The target is a YceI-like domain-containing protein from Flavobacteriaceae, and the sequence used here may be just one domain of it. The binding site is mostly loops and is rich in aromatic side chains. The binder is an antibody Fv, with residues numbered sequentially along VH and VL rather than by an antibody scheme. Every structure and outcome here is computed, not measured.

Target sequence: MKSTWLATYENVEIKVMNSWFHGEKMLVNGEVQDERFGAFSSNLTGHLIDSKGERKNIKANLGGSFSIHCNIFVDDKKMEVNKI

Starting design: VH: DVQLQESGPSLVKPSQTLSLTCSVTGDSITSDGWSWIRKFPGNRLEYMGFVNVGGFTYYNPSLKSRISITRDTSKNQYYLDLNSVTTEDTATYYCANVEKGYWGQGTLVTVSA VL: DIVLTQSPATLSVTPGNSVSLSCRASQSVESELHWYQQKSHESPRLLIKAASTRMSGIPSRFSGSGSGTDFTLSINSVETEDFGMYFCQQLFSLPATFGGGTKLEIK

The two are predicted to dock like this:
Amino acid sequence: MKSTWLATYENVEIKVMNSWFHGEKMLVNGEVQDERFGAFSSNLTGHLIDSKGERKNIKANLGGSFSIHCNIFVDDKKMEVNKI
Amino acid sequence: DVQLQESGPSLVKPSQTLSLTCSVTGDSITSDGWSWIRKFPGNRLEYMGFVNVGGFTYYNPSLKSRISITRDTSKNQYYLDLNSVTTEDTATYYCANVEKGYWGQGTLVTVSA
Amino acid sequence: DIVLTQSPATLSVTPGNSVSLSCRASQSVESELHWYQQKSHESPRLLIKAASTRMSGIPSRFSGSGSGTDFTLSINSVETEDFGMYFCQQLFSLPATFGGGTKLEIK
Repeated sequence: MKSTWLATYENVEIKVMNSWFHGEKMLVNGEVQDERFGAFSSNLTGHLIDSKGERKNIKANLGGSFSIHCNIFVDDKKMEVNKI
Repeated sequence: DVQLQESGPSLVKPSQTLSLTCSVTGDSITSDGWSWIRKFPGNRLEYMGFVNVGGFTYYNPSLKSRISITRDTSKNQYYLDLNSVTTEDTATYYCANVEKGYWGQGTLVTVSA
Repeated sequence: DIVLTQSPATLSVTPGNSVSLSCRASQSVESELHWYQQKSHESPRLLIKAASTRMSGIPSRFSGSGSGTDFTLSINSVETEDFGMYFCQQLFSLPATFGGGTKLEIK
């Protein structure tokens, strides 16, 4: 009923959560940047500021009818994602 | 001290709509997700569906679109409607918060001519 | 749907002895496996959440273990109040599903 995925970009923590009862969220360094209230699939977006002070776009894909998978991209580069 | 209480008819005729109310005390129904679950004779449990904090609803496909779950946030109640019932819908119906393990006492609904 | 198979269907035990109840999932549910007790004419009581987390107020003689597809509820030194039905439930994939139950009865 609840799944959480982590990715890290230059010490910035990107957390994506899926919950049947509380929706889907993207948190960037602990702050919610996007939120949906469905239970199945979502596209979440956010941003971070890199070590050089430049804005990077974050995209997260949540999907699957059987088991939920999560892909996270920073400026279209696919991140290593750890499910916790 | 969250408590759930089912209410509604104990006898429903075939082809009618079974309508139940869950009254929740001790928490706001908009702060959590709330489920309907039924237990058939013979101890088989079936998860029927939920309404979540945002009002999104999920229904078990096994119910073939006969189910509706709604809520009234001003009364702190949520509801089950099950259309076109048959004797196979005879069961004890529970409202529940399955994440925290809170269940109502259950109400037996018999479907009989 | 994920099928949960509980065994044995009935388990007879003398109070004071220990038992283990099995729940096997048709596919991985990771750790989203929960254990309930239900006595006659009562609501289900959540004992163990997320495979191994004992709920507040549940005696320490109850413990859960396992992950993936094979799960065990253990009751160390069964007491007379422990007799009744035990169900596992998965909350990993929709729809949520329950096992068929194990009846724990006095030998």

At the start, VH F50, N52 and V53 of CDR-H2 gather around target W20, F21, H22 and F37, while VH F56 lies along target G38, A39 and F40. VH D32 and E99 hydrogen-bond to target H22, and VH V98 touches target F21. From CDR-L3, VL L91 meets target M1 and W20, and VL L94 meets target W20 and F40. Each round is compared with the reference, the best design so far, which begins as this one.

## Round 1

How do VH G33L/F56Y/E99S affect predicted recognition of the target? Recognition suffers badly, and the binder can no longer be placed reliably.

VH G33, in CDR-H1, only grazes target F21, so leucine may not have room there. Tyrosine adds a hydroxyl to the ring beside target A39 and F40, and serine is probably too short to replace the glutamate's hydrogen bond to target H22. Any of these could be responsible.

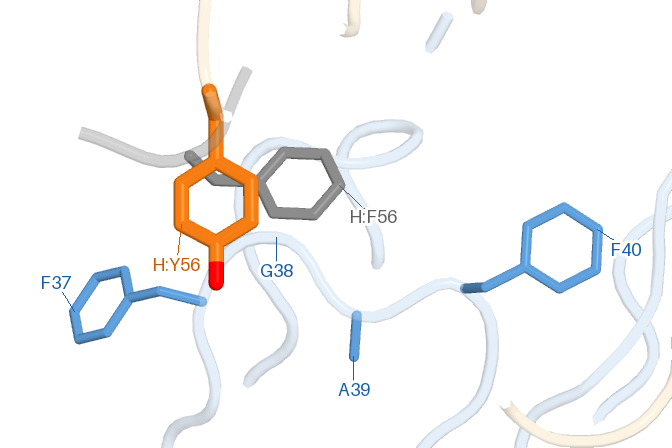
VH F56Y beside target F37, G38, A39 and F40, with the old side chain gray, the new one orange and target residues blue. The close-ups each come from a single predicted structure, whose polar contacts are dashed; only those that persist from model to model count as bonds in the text.

## Round 2

Do VH D32H/F56N/E99Y leave predicted binding intact? No, they impair it severely, leaving no dependable pose.

Both acidic side chains that hydrogen-bond to target H22 are replaced at once. The small, polar asparagine also offers less surface than VH F56 does to target G38 through F40. These losses may add up, but they cannot be weighed separately.

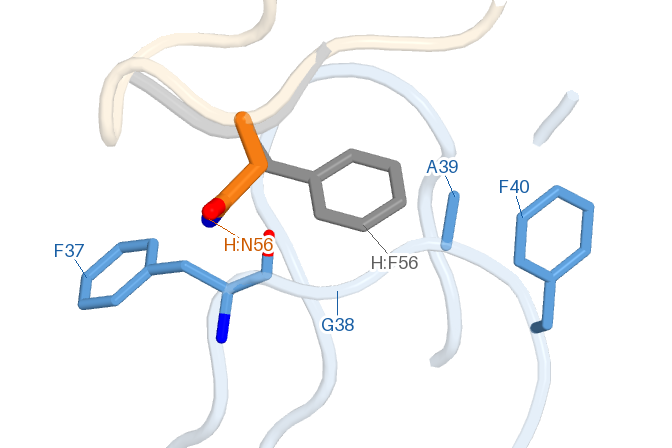
VH F56N, overlaid on the earlier design's pose, with target F37, G38, A39 and F40.

## Round 3

What is the computed verdict on VH S31D/G33P? Strongly unfavorable: much weaker binding, with no clear docking arrangement.

The original CDR-H1 residues only brush target H22 and F21, so lost contacts explain little. Proline restricts the backbone where glycine allows great freedom, and it may reshape the loop. The new charge at VH 31 could also contribute.

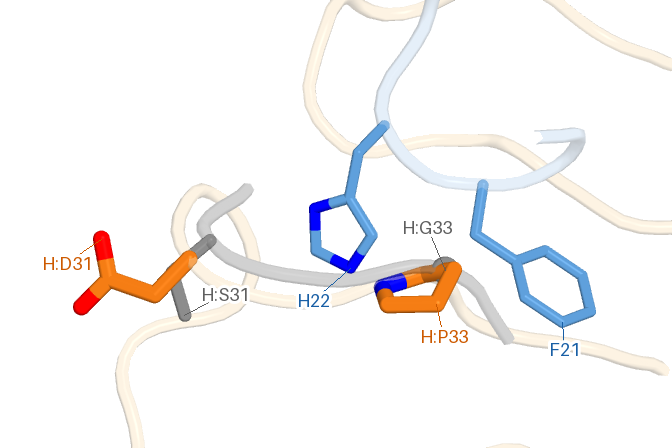
VH S31D/G33P near target F21 and H22.

## Round 4

What happens to predicted affinity with VH F50Y/V53K/G54D? It falls sharply, and the complex has no settled geometry.

In the reference, VH F50 rests against target W20 and F21. VH V53 nestles among target F21, H22 and F37, sharing a backbone hydrogen bond with F21, and VH G54 skims target F37. A hydroxyl and two charges may be costly to bury against this largely aromatic surface.

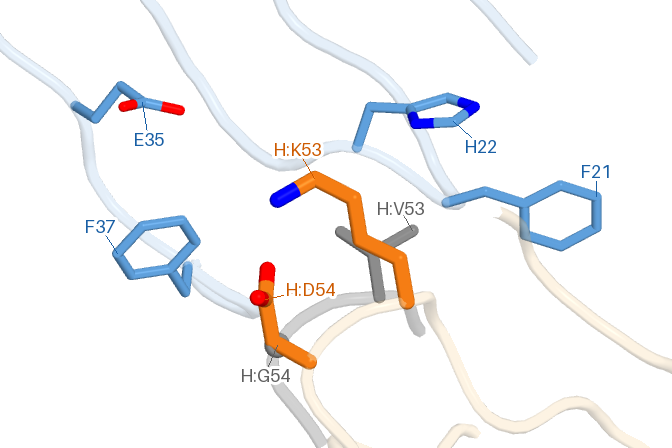
VH V53K/G54D with target F21, H22, E35 and F37.

## Round 5

Do VH E99N and VL S93N make the modelled association less stable? Yes, it becomes less stable.

VH N99, in CDR-H3, still touches target M1 and F21 but lacks the glutamate's hydrogen bond to target H22. VL N93 gains a hydrogen bond to the backbone of target F66, which the serine only brushed. That gain apparently does not offset the shorter, neutral side chain at VH 99, although neither change is tested alone.

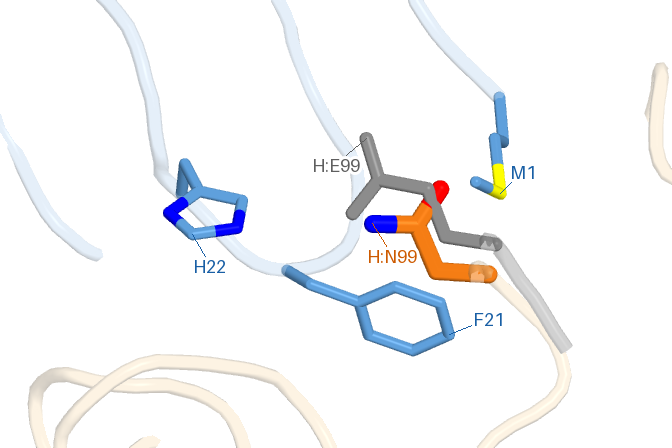
VH E99N with target M1, F21 and H22.

## Round 6

If you tried VH G54V/F56R/E99Y, what would you anticipate for binding? The prediction is a steep decline, with no trustworthy pose.

Valine adds bulk near target F37, and arginine puts a positive charge where phenylalanine lay against target A39 and F40. Tyrosine removes the acid that bonded to target H22. Replacement of VH E99 is a theme shared with several earlier setbacks, but always alongside other changes.

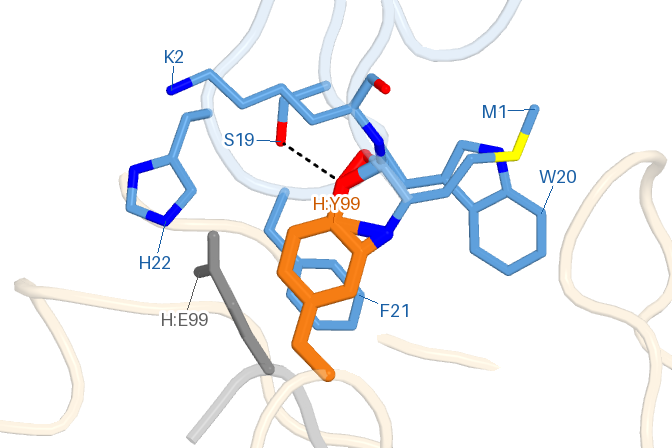
VH E99Y with target M1, K2, S19, W20, F21 and H22.

## Round 7

How do VH G33S and VL E30K affect modelled recognition? It suffers greatly, and the binder's position becomes uncertain.

Serine is a small addition beside target F21, and VL E30, in CDR-L1, has no consistent target contact in this reference. The contacts therefore do not explain so large an effect. VH 33 may need glycine's compactness or flexibility, or the charge reversal may matter at a distance.

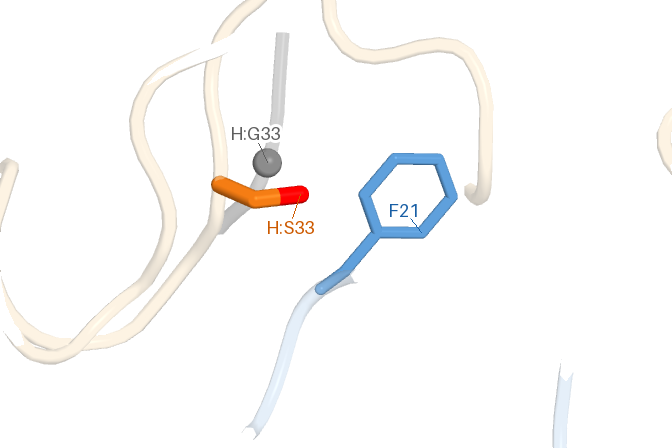
VH G33S beside target F21.

## Round 8

Do VH G54K/F56Q and VL T53E leave predicted binding intact? Yes, and they improve it, so this design becomes the reference.

VH K54 now lies against target F37, which glycine hardly reached, plausibly using the hydrocarbon part of its side chain. VH Q56 trades the ring's contact with target G38 through F40 for a hydrogen bond to the backbone of target F37. VL 53, in CDR-L2, has no lasting target contact before or after.

Elsewhere, VL E32 gains a hydrogen bond to the backbone of target M1. VH D32 and E99 lose theirs to target H22, and VH N52 loses its bond to the backbone of target W20. The H22 bonds thus appear dispensable, which cautions against blaming earlier declines on their loss alone. Closer engagement of target F37 may explain the gain, but no single change can take the credit.

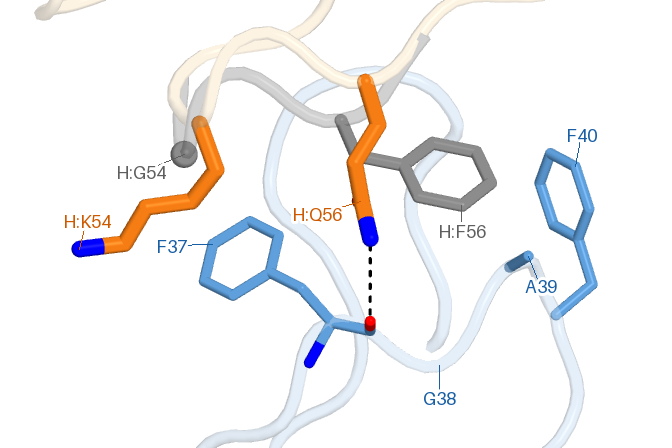
VH G54K/F56Q with target F37, G38, A39 and F40.

## Round 9

What is the computed verdict on VH K54I and VL L94F? Favorable: stronger binding. This becomes the reference, retaining VH Q56 and VL E53.

Isoleucine keeps the contact with target F37 without lysine's charge. VL F94 touches target W20 and F40 as leucine did, now with a broad aromatic face. Both changes plausibly suit these nonpolar partners better, though their shares are unknown.

VH Y58 also comes against target A39 and VH E99 against target K2, while VH V98 loses touch with target F21.

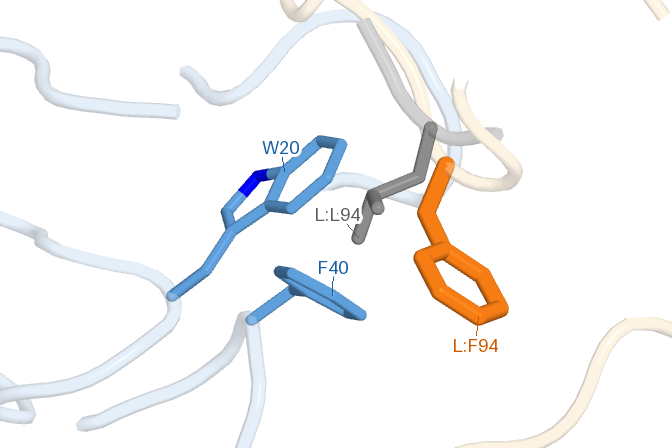
VL L94F with target W20 and F40.

## Round 10

What happens to predicted affinity with VH N52W/Q56L and VL S93I? It drops steeply, and no convincing pose remains.

Tryptophan is much larger than the asparagine lying against target F21 and may crowd it. Leucine's side chain cannot make glutamine's hydrogen bond to the backbone of target F37. Isoleucine adds bulk where VL S93 just skims target W20 and F66. Added hydrophobicity evidently does not guarantee a better fit.

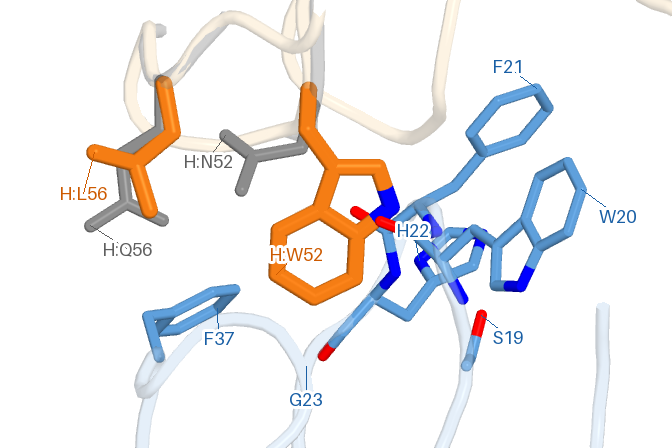
VH N52W/Q56L, overlaid on the earlier design's pose, with target S19, W20, F21, H22, G23 and F37.

## Round 11

Do VH G33A/V53I and VL F94K make the modelled association less stable? Yes, far less stable, with no reliable placement.

Each VH change adds a carbon near target F21, where space may be tight. Lysine replaces the ring that meets target W20 and F40 with a flexible, charged chain. That is the largest chemical departure, but the smaller changes cannot be cleared.

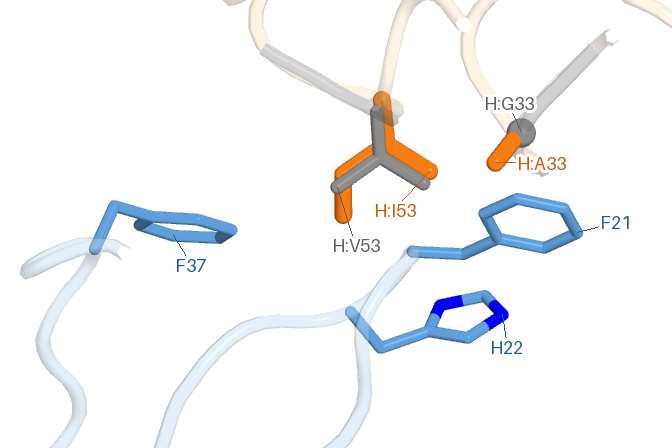
VH G33A/V53I, overlaid on the earlier design's pose, with target F21, H22 and F37.

## Round 12

What would you anticipate for binding from VH G33L/V98R and VL F92R? A large predicted decline, with the pose left unresolved.

VH V98 now contacts target M1, and VL F92 lightly touches target M1, W20, F66, S67 and K83. Arginines here bring positive charge toward a region containing target K2 and K83, so repulsion is plausible. Leucine may also crowd VH 33.

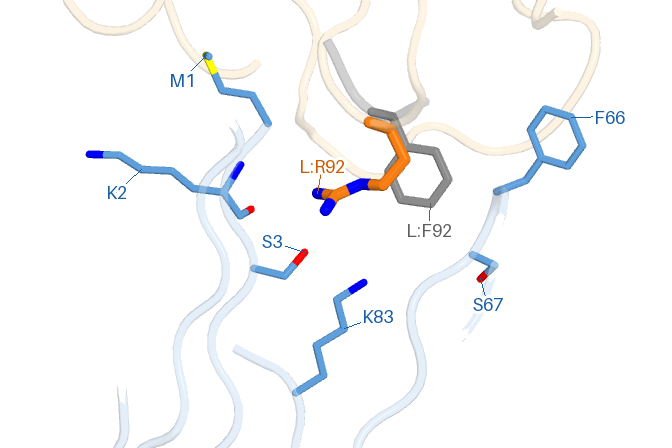
VL F92R, overlaid on the earlier design's pose, with target M1, K2, S3, F66, S67 and K83.

## Round 13

How do VH D32S/G33D/F50D affect predicted recognition? It suffers heavily, and the binder finds no well-defined position.

VH D32 and G33 make only glancing contact around target F21 in this reference, whereas VH F50 sits against target W20 and F21. The changes remove that ring and put aspartates near aromatic side chains, which would poorly repay their lost contact with water.

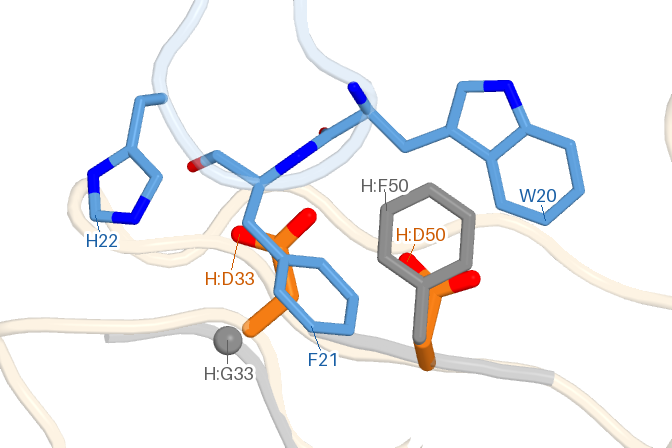
VH G33D/F50D, overlaid on the earlier design's pose, with target W20, F21 and H22.

## Round 14

Do VH E99R and VL E30D leave modelled binding intact? No, they impair it greatly, and no credible pose emerges.

In the current reference, VH E99 forms a salt bridge with target K2 while touching target M1 and F21. VL E30 forms one with target K83. Arginine would turn the first attraction into repulsion, and aspartate keeps its charge but may be too short for the second.

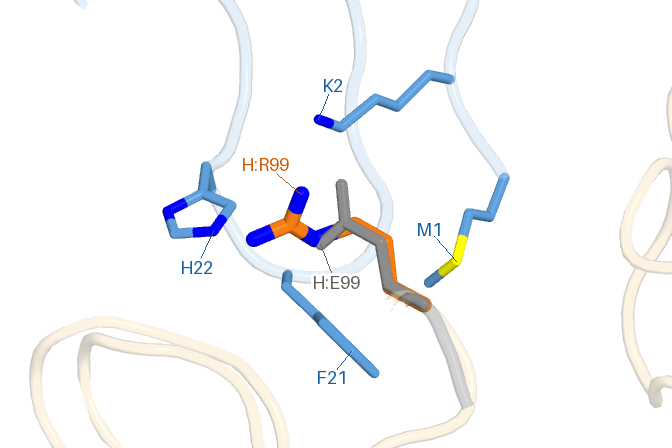
VH E99R, overlaid on the earlier design's pose, with target M1, K2, F21 and H22.

## Round 15

What is the computed verdict on VH V53I/E99Y? Strongly unfavorable: much weaker binding.

Here the pose can still be read. VH I53 keeps valine's backbone hydrogen bond to target F21 and its contacts with target F21, H22 and F37. VH Y99 touches target M1 and K2 but loses the salt bridge and the contact with target F21. A new close contact between VL E30 and target K83 does not rescue the design. Losing the glutamate is the likelier cause, though isoleucine is not tested alone.

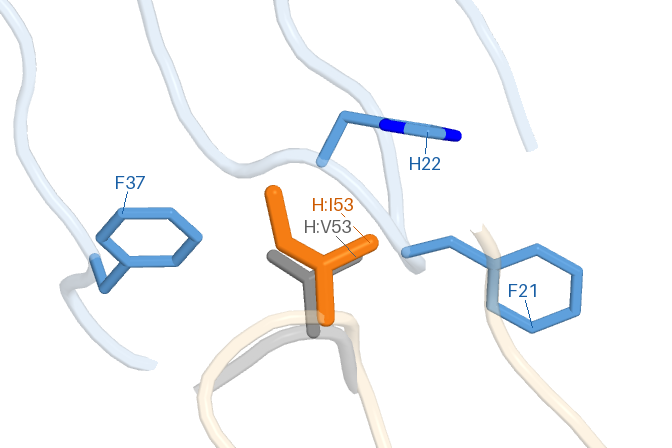
VH V53I with target F21, H22 and F37.

## What the target wants

The best design overall comes from round 9. It differs from the start by VH G54I/F56Q and VL T53E/L94F, and it is predicted to bind better, with moderate confidence in the modelled interface.

Final design: VH: DVQLQESGPSLVKPSQTLSLTCSVTGDSITSDGWSWIRKFPGNRLEYMGFVNVIGQTYYNPSLKSRISITRDTSKNQYYLDLNSVTTEDTATYYCANVEKGYWGQGTLVTVSA VL: DIVLTQSPATLSVTPGNSVSLSCRASQSVESELHWYQQKSHESPRLLIKAASERMSGIPSRFSGSGSGTDFTLSINSVETEDFGMYFCQQLFSFPATFGGGTKLEIK

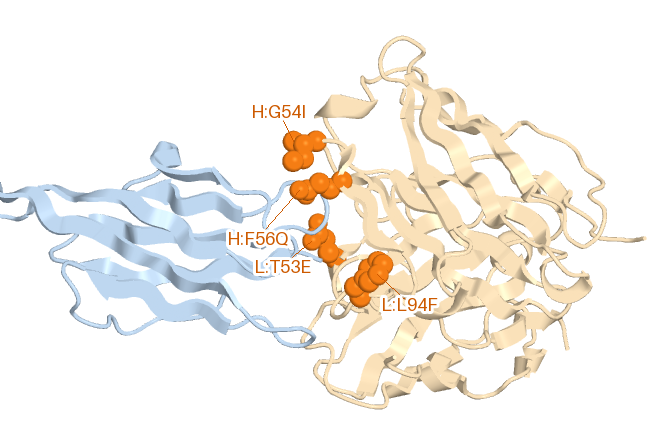
The whole final complex, with the target pale blue, the binder pale orange and the side chains that differ from the start as orange spheres.

The predictions favor well-fitted nonpolar side chains against the target's rings. VH F50 and V53 cover target F21, VH I54 meets target F37, VH Y58 meets target A39 and F40, and VL F94 meets target W20 and F40. VL L91 contacts target M1 and W20, and both it and VH V53 make backbone hydrogen bonds to the target.

Around that core, the favored polar residues have specific partners. VH Q56 bonds to the backbone of target F37 and VL E32 to that of target M1, while the glutamates at VH 99 and VL 30 pair with target K2 and K83. VL E53 is carried along with no evident role.

The predictions favor keeping VH G33 and E99, since every design replacing either fares worse. They also argue against extra bulk at VH 52, charges at VH 50, VH 53 or VL 94, and positive side chains near the target's lysines. Because every round combines changes, these preferences remain inferences about individual positions.